# Substitutions in a nanobody against a NifU N-terminal domain

The target is the NIF system FeS cluster assembly NifU N-terminal domain-containing protein from unclassified Candidatus Dependentiae.

Target sequence: MVHDELLEHFKYPCNKKEIQNPDFAANSENPSCGDKISIQGIISGDKIVEIGFGGSGCVISQSTASILTEYCKNKTIDELLNINKDNILSLIKLDLGPNRLKCALLCLQVLHEALINFSNKKNK

Starting nanobody, numbered sequentially along the chain: EVQLVESGGGLVQTGDSLRLSCAASGSISGIIIMAWFRQAPGKQRELVARVFSPGVIDYADFAKVRFTISRDTAKQTVYLQMSSLRPEDTAVYYCAVSYRGKRYWGQGTQVTVSS

Folding the sequences together gives this model.
Amino acid sequence: MVHDELLEHFKYPCNKKEIQNPDFAANSENPSCGDKISIQGIISGDKIVEIGFGGSGCVISQSTASILTEYCKNKTIDELLNINKDNILSLIKLDLGPNRLKCALLCLQVLHEALINFSNKKNK
Amino acid sequence: EVQLVESGGGLVQTGDSLRLSCAASGSISGIIIMAWFRQAPGKQRELVARVFSPGVIDYADFAKVRFTISRDTAKQTVYLQMSSLRPEDTAVYYCAVSYRGKRYWGQGTQVTVSS
Repeated sequence: MVHDELLEHFKYPCNKKEIQNPDFAANSENPSCGDKISIQGIISGDKIVEIGFGGSGCVISQSTASILTEYCKNKTIDELLNINKDNILSLIKLDLGPNRLKCALLCLQVLHEALINFSNKKNK
Repeated sequence: EVQLVESGGGLVQTGDSLRLSCAASGSISGIIIMAWFRQAPGKQRELVARVFSPGVIDYADFAKVRFTISRDTAKQTVYLQMSSLRPEDTAVYYCAVSYRGKRYWGQGTQVTVSS
């Protein structure tokens, strides 16, 4: 059921691109599975209006990043900071063991870091 | 290349219901996102609802209660059931799909809600 859709996200990802002059950006890697994710984007008002991701890794990490970045469009910073593990698992509809769960959660970690960094800059 | 055929728009009264449909050309495996957007005169195009990744549905706040998106996977057709329509729902409604790394748009269907 979900294998074909995840493979499609891996082969033809949404939003795998660079964003010029981003308002928020972060990157990280997961030593356990070797995945690398970067996320950057543009905010208008309190909503995400452009977003892109980059990096390399397994099907799960890359396809989750594709799905998550598409989800982020037109969402507020607060909505996105409230995304948790169960929300990510709902987006991909896949039951994962602990090691693969780390792969799925890497993009969320990077997104949260990017948005927290943005919020800190805005307060200064 | 994907072609989208939208239908179901029209002129209706406040409180009416309307069902939009959008068919992607043929039975195309690999469409991963199907969505409805709308654009009212003088405003930016905004998301109404989308079906993306394994059956996950997302709605804009204004649509959550009154609109329902659904997908017929065999026909690669997406529907938007709109109920309790209001004049502020007047807009051109656009179908959008993501296929093979590209976003495709329909030409739009006009929905006009009069009092």

All structures and binding changes described here are computational predictions, not laboratory observations.

## The CDR loops near the target's Y12 and E70

G101N, in the nanobody's CDR3, gives a predicted loss. The original glycine only grazes the target's Y12, and with asparagine the model cannot place the nanobody reliably. Glycine takes little room and allows unusual backbone angles, either of which may matter here. The starting design remains the parent, the sequence on which the next variant is built.

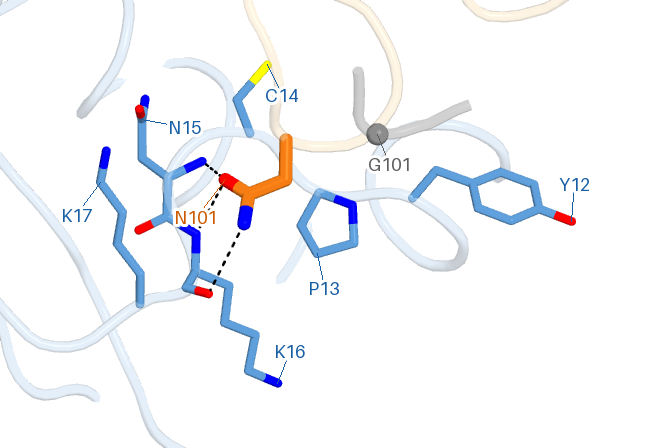
G101N beside target residues Y12 to K17, with the old residue in gray, the new one in orange and the target in blue. Throughout, dashed lines are the polar contacts of just the one model drawn; a bond that most other predictions lack is treated as absent in the text.

I33M, in CDR1, is predicted to boost binding and becomes the parent. Isoleucine rests against the target's E70, whereas the flexible, unbranched methionine only brushes it. The benefit may come from neighbors resettling. The nanobody's S98 gains a hydrogen bond to E70, its V56 meets the target's S90, and its R50 moves a hydrogen bond from the backbone of E70 to that of K73. Meanwhile, the nanobody's I32 and F52 lose touch with the target's E8 and I67, respectively.

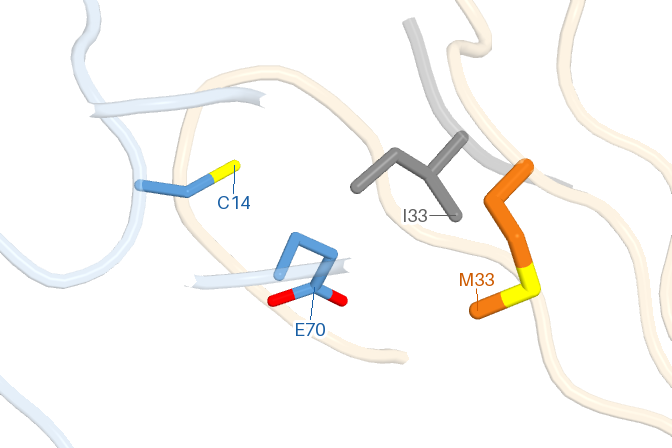
I33M with the target's C14 and E70.

S53G + S98D produces a large predicted loss and is dropped. In the parent, S53 in CDR2 hydrogen-bonds to the target's E5, and S98 in CDR3 to E70. Glycine removes one hydroxyl, aspartate replaces the other with a negative charge that could repel E70, and no dependable complex emerges. Either substitution could be responsible.

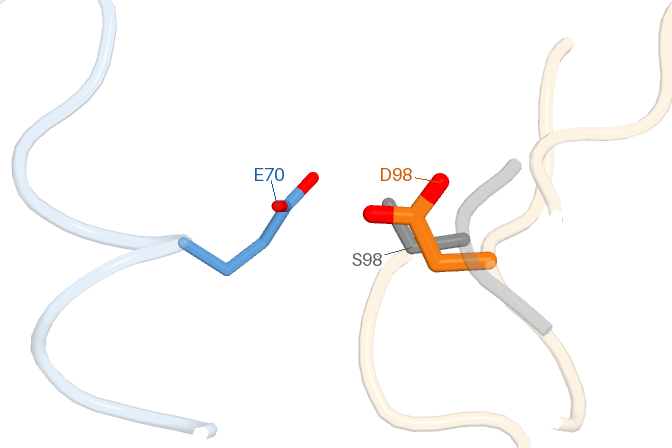
S98D with the target's E70.

With G101I, the nanobody is much less likely to bind, by the model. The parent's glycine skims the target's Y12, P13 and C14, while the isoleucine variant has no clear binding position. Since both a polar and a nonpolar replacement fare poorly, space or backbone shape seems more important than polarity.

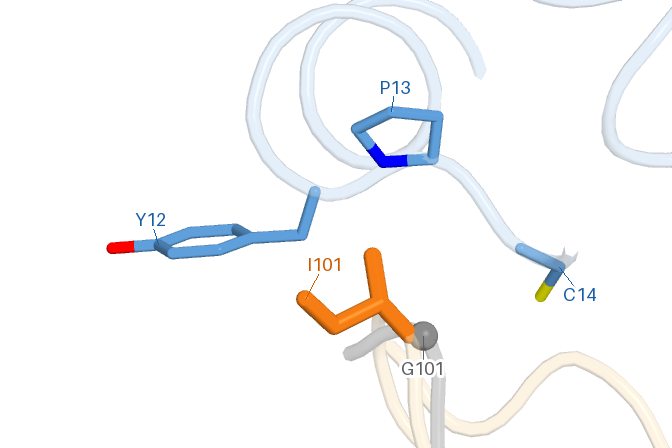
G101I laid onto the parent's pose, beside the target's Y12, P13 and C14.

V56Y + G101L is predicted to diminish binding sharply. V56 in CDR2 normally lies against the target's S90 and L91, and G101 sits by Y12 to C14. With both enlarged, the docking becomes uncertain. The leucine could explain this alone, so we learn little about tyrosine at 56. The parent still carries only I33M.

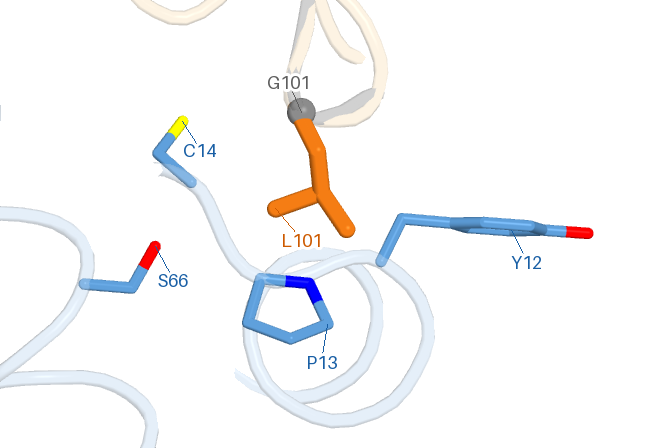
G101L laid onto the parent's pose, near the target's Y12, P13, C14 and S66.

## CDR2 and CDR1 along the target's I67 to K75

R50L, in CDR2, is predicted to be harmful, so arginine stays. It donates hydrogen bonds to the backbone of the target's Y71 and K73, while the shorter leucine has no donors on its side chain and makes no lasting contact. Those bonds appear to outweigh the cost of placing a positive charge near the target's K75.

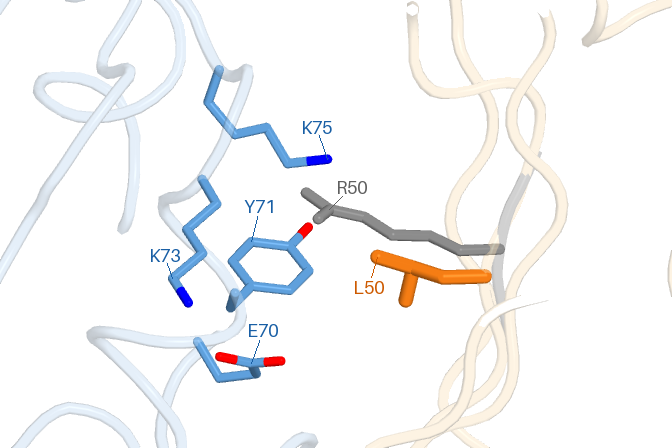
R50L with the target's E70, Y71, K73 and K75.

I32F, in CDR1, brings a predicted gain and joins I33M in the parent. Isoleucine contacts the target's H9, C14 and E70. Phenylalanine keeps H9 and E70 but trades C14 for I67, a nonpolar partner that plausibly suits the broad ring. Elsewhere, the nanobody's L47 settles against the target's N74, and the backbone of its P54 forms a hydrogen bond with K93.

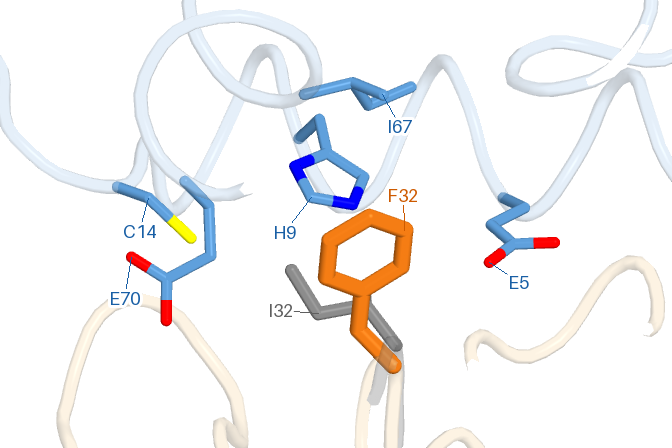
I32F among the target's E5, H9, C14, I67 and E70.

## The charges and shape of CDR3

R103F is predicted to be very harmful. The arginine forms a salt bridge with the target's E70, despite lying near the positive K73. Phenylalanine cannot pair with a carboxylate, and the model no longer settles on a complex. The salt bridge seems to be worth more than relief from the nearby like charge.

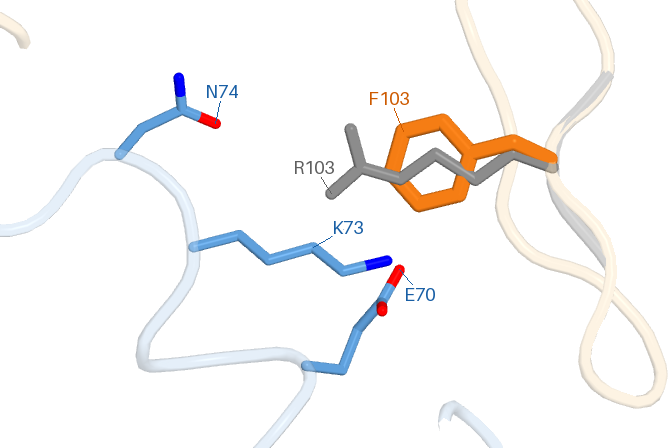
R103F laid onto the parent's pose, beside the target's E70, K73 and N74.

R100I leads to a predicted loss. R100 makes a salt bridge with the target's E8 and leans on Y12. With isoleucine, the nanobody docks differently, and residue 100 lies against the target's E70 and Y71, with a backbone hydrogen bond to E70. The arginine may therefore help set the nanobody's orientation, and it is retained.

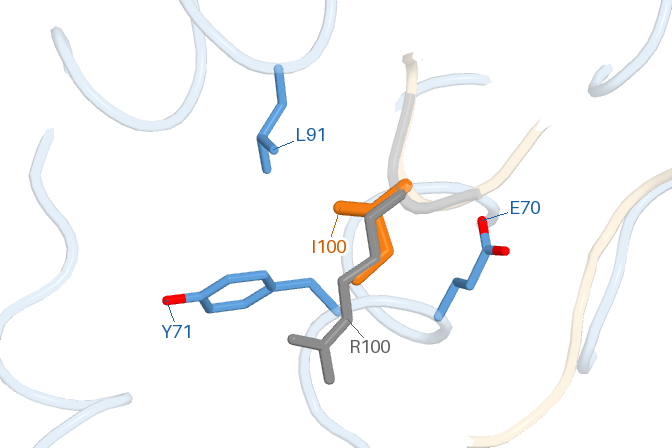
R100I near the target's E70, Y71 and L91, with the parent laid onto the new pose.

G101I, now on the parent carrying I32F + I33M, again gives a large predicted loss. This time the nanobody adopts another pose, in which isoleucine meets the target's H3, E5, I67, I92 and K93 instead of Y12 to C14. That looks like a richer set of contacts, but it comes at the expense of the original arrangement, which may have no room for the side chain.

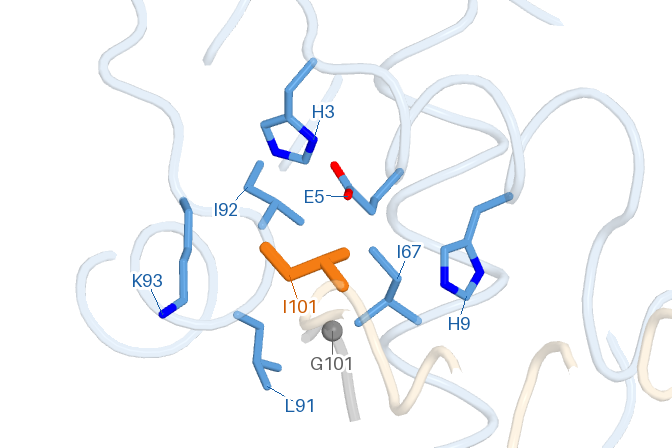
G101I near the target's H3, E5, I67, I92 and K93, with the parent laid onto the new pose.

## Aromatic and polar contacts around the target's E70 and K75

F32H makes the nanobody far less likely to bind, by the model. Phenylalanine fits against the target's H9, I67 and E70, but the histidine variant cannot be placed with any certainty. Histidine's ring is smaller and more polar, probably a poor match for I67, so F32 stays.

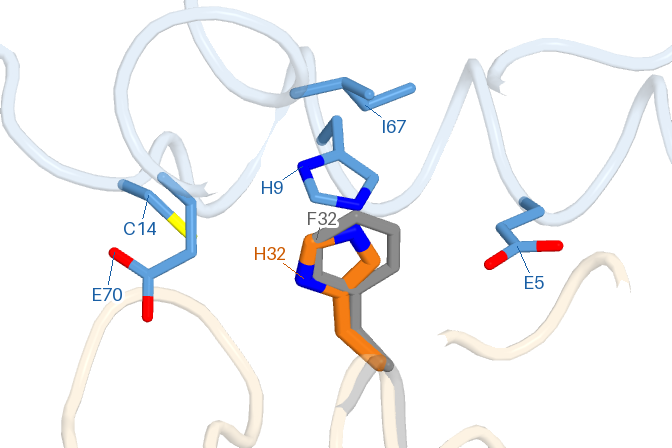
F32H laid onto the parent's pose, among the target's E5, H9, C14, I67 and E70.

S98T, in CDR3, is predicted to be helpful and is carried forward. Threonine preserves the serine's hydrogen bond to the target's E70 and also presses against that residue. Its extra methyl group may fill a little space or steady the hydroxyl, improving the fit without giving up the polar interaction.

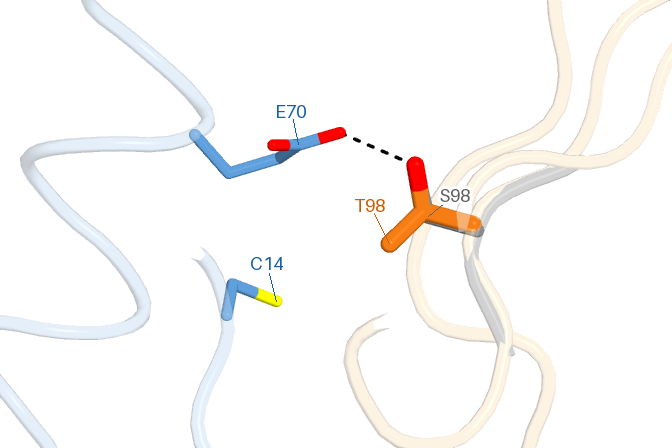
S98T with the target's C14 and E70.

For D58Y, in CDR2, the model predicts a steep drop in binding. Aspartate forms a salt bridge with the target's K75, while the bulky, neutral tyrosine leaves the complex poorly defined. The negative charge may also help offset the nanobody's R50, which lies near the same lysine. D58 is kept.

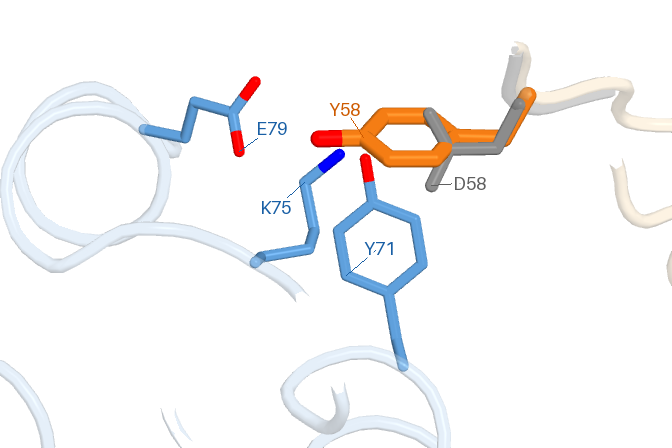
D58Y laid onto the parent's pose, near the target's Y71, K75 and E79.

## CDR1 and CDR3 around the target's E8, Y12 and E70

G30N + K102R yields a predicted gain, and both substitutions enter the parent. In CDR1, G30 has no consistent partner, whereas asparagine lightly touches the target's E8. In CDR3, neither lysine nor arginine at 102 holds a contact. The nanobody's R100 now lies more snugly against E8, its salt-bridge partner. These small changes do not clearly explain the gain, and neither substitution can be credited alone.

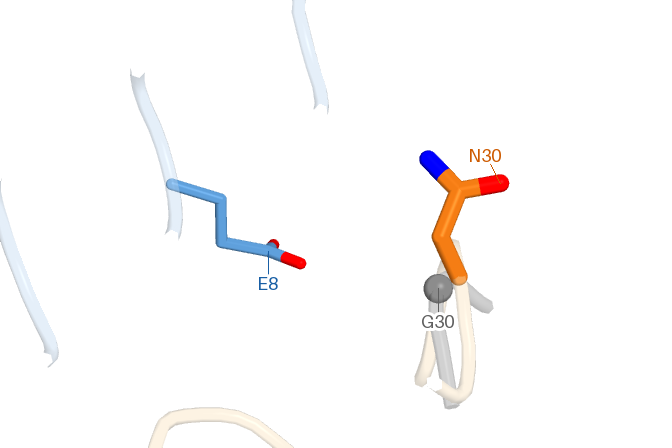
G30N with the target's E8.

M33L + R103D is predicted to diminish binding greatly and is set aside. Leucine at 33 contacts the target's E70 more fully than methionine does. Aspartate at 103, however, turns a salt bridge with E70 into a meeting of negative charges, and the nanobody's T98 loses both its hydrogen bond and its close fit to E70. The charge reversal is the likelier cause, given R103F, but the leucine's effect is not isolated.

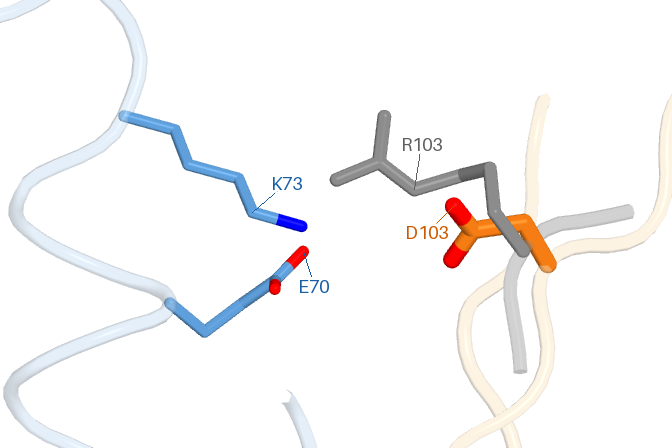
R103D with the target's E70 and K73.

R100S results in a large predicted loss. Serine is too short to reproduce arginine's contacts with the target's E8 and Y12, and it has no charge for the salt bridge. The model finds no convincing way to dock this variant. Together with R100I, this suggests that the position needs both reach and positive charge.

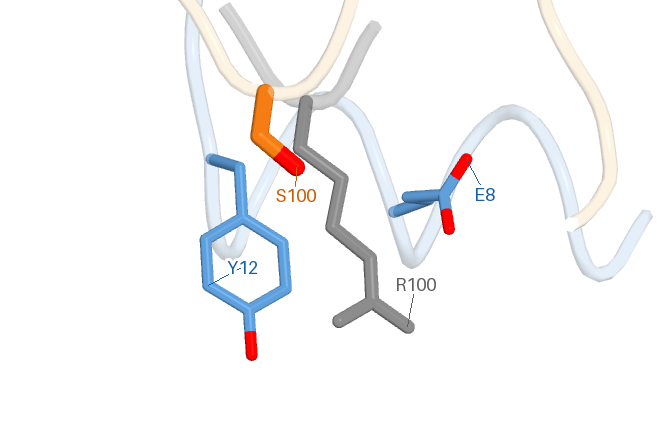
R100S laid onto the parent's pose, beside the target's E8 and Y12.

D58Q + G101M is much less likely to bind than the parent, by the model. Glutamine removes the charge that pairs with the target's K75. Methionine adds bulk at G101, which in this parent makes a backbone-to-backbone hydrogen bond with the target's Y12. The resulting pose is unreliable, and since both positions have been sensitive on their own, either could account for it.

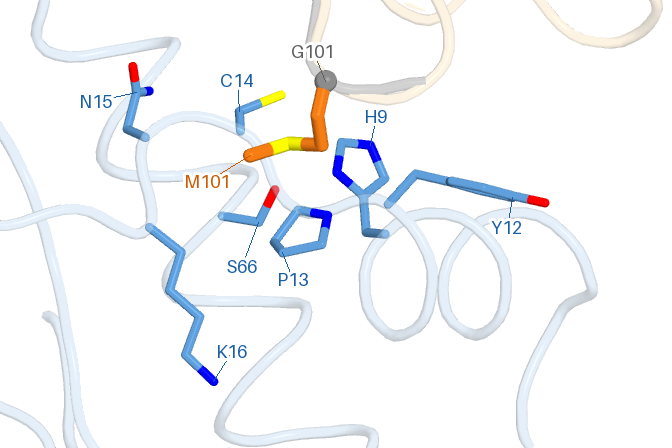
G101M laid onto the parent's pose, near the target's H9, Y12 to K16, and S66.

## CDR1 beside the target's I67 and E8

F32Y is predicted to be strongly harmful. Tyrosine keeps the contacts with the target's H9, I67 and E70 and adds a hydrogen bond to the backbone of I67. The nanobody's P54 also picks up a backbone hydrogen bond to K93, and its R50 is no longer close to K75. These contacts do not explain the loss. One possibility, consistent with F32H, is that this spot resists burying a polar group, even one with a partner.

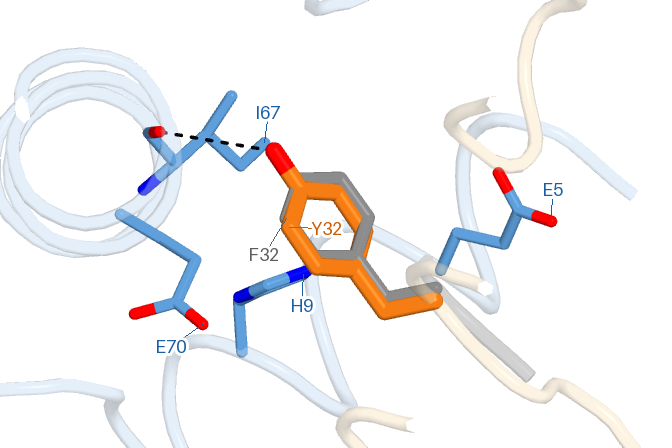
F32Y among the target's E5, H9, I67 and E70.

N30H is predicted to be harmless, leaving binding about the same. Histidine, like asparagine, makes only glancing contact with the target's E8, which suggests a tolerant position at the rim of the interface. The parent keeps N30.

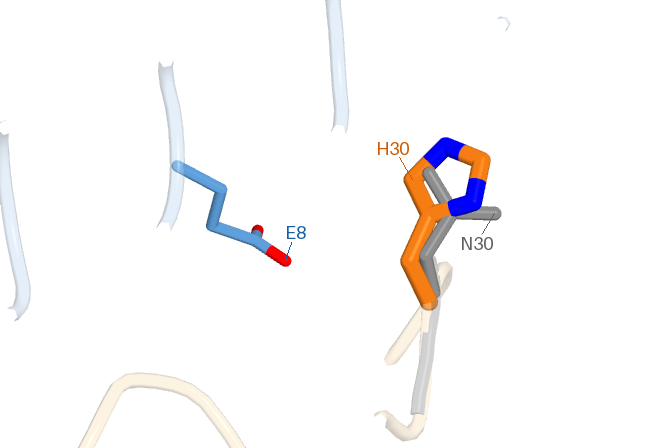
N30H with the target's E8.

## The interface as a whole

The best design carries G30N + I32F + I33M + S98T + K102R. It shows a large predicted gain over the starting nanobody, and the model is confident in its interface.

Final sequence: EVQLVESGGGLVQTGDSLRLSCAASGSISNIFMMAWFRQAPGKQRELVARVFSPGVIDYADFAKVRFTISRDTAKQTVYLQMSSLRPEDTAVYYCAVTYRGRRYWGQGTQVTVSS

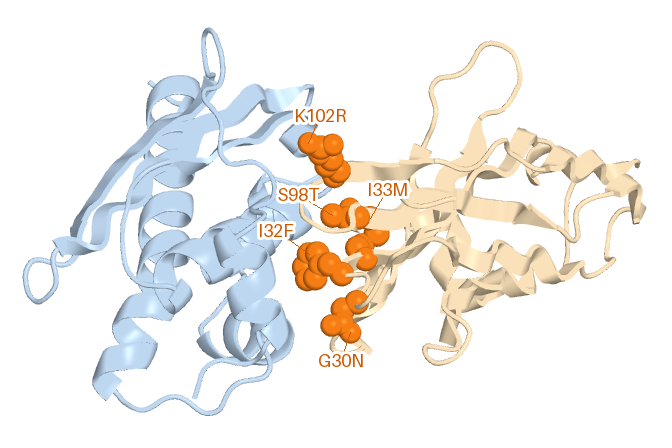
The final complex, with the target in pale blue, the nanobody in pale orange and the side chains that differ from the start as orange spheres.

The predictions favor a binder that surrounds the target's E70 with complementary groups: a small hydroxyl-bearing residue at 98, preferably threonine, and arginine at 103. At 32, they favor a nonpolar ring against the target's H9, I67 and E70. Methionine is preferred to isoleucine at 33, apparently for indirect reasons.

On either side of that center, the model favors keeping the nanobody's R100 for the target's E8, D58 for K75, and R50 for the backbone of Y71 and K73. Position 101 does best as glycine, close to the target's Y12. CDR2 completes the interface, with F52 on the target's Y71, S53 bonded to E5, P54 against L91 and K93, and V56 against S90 and L91, though none of these four was changed alone.

The predictions argue against adding a side chain at 101, putting a polar ring at 32, placing negative charge near the target's E70, or giving up any of the three salt bridges. They favor modest changes that refine the fit while keeping those charge pairs in place.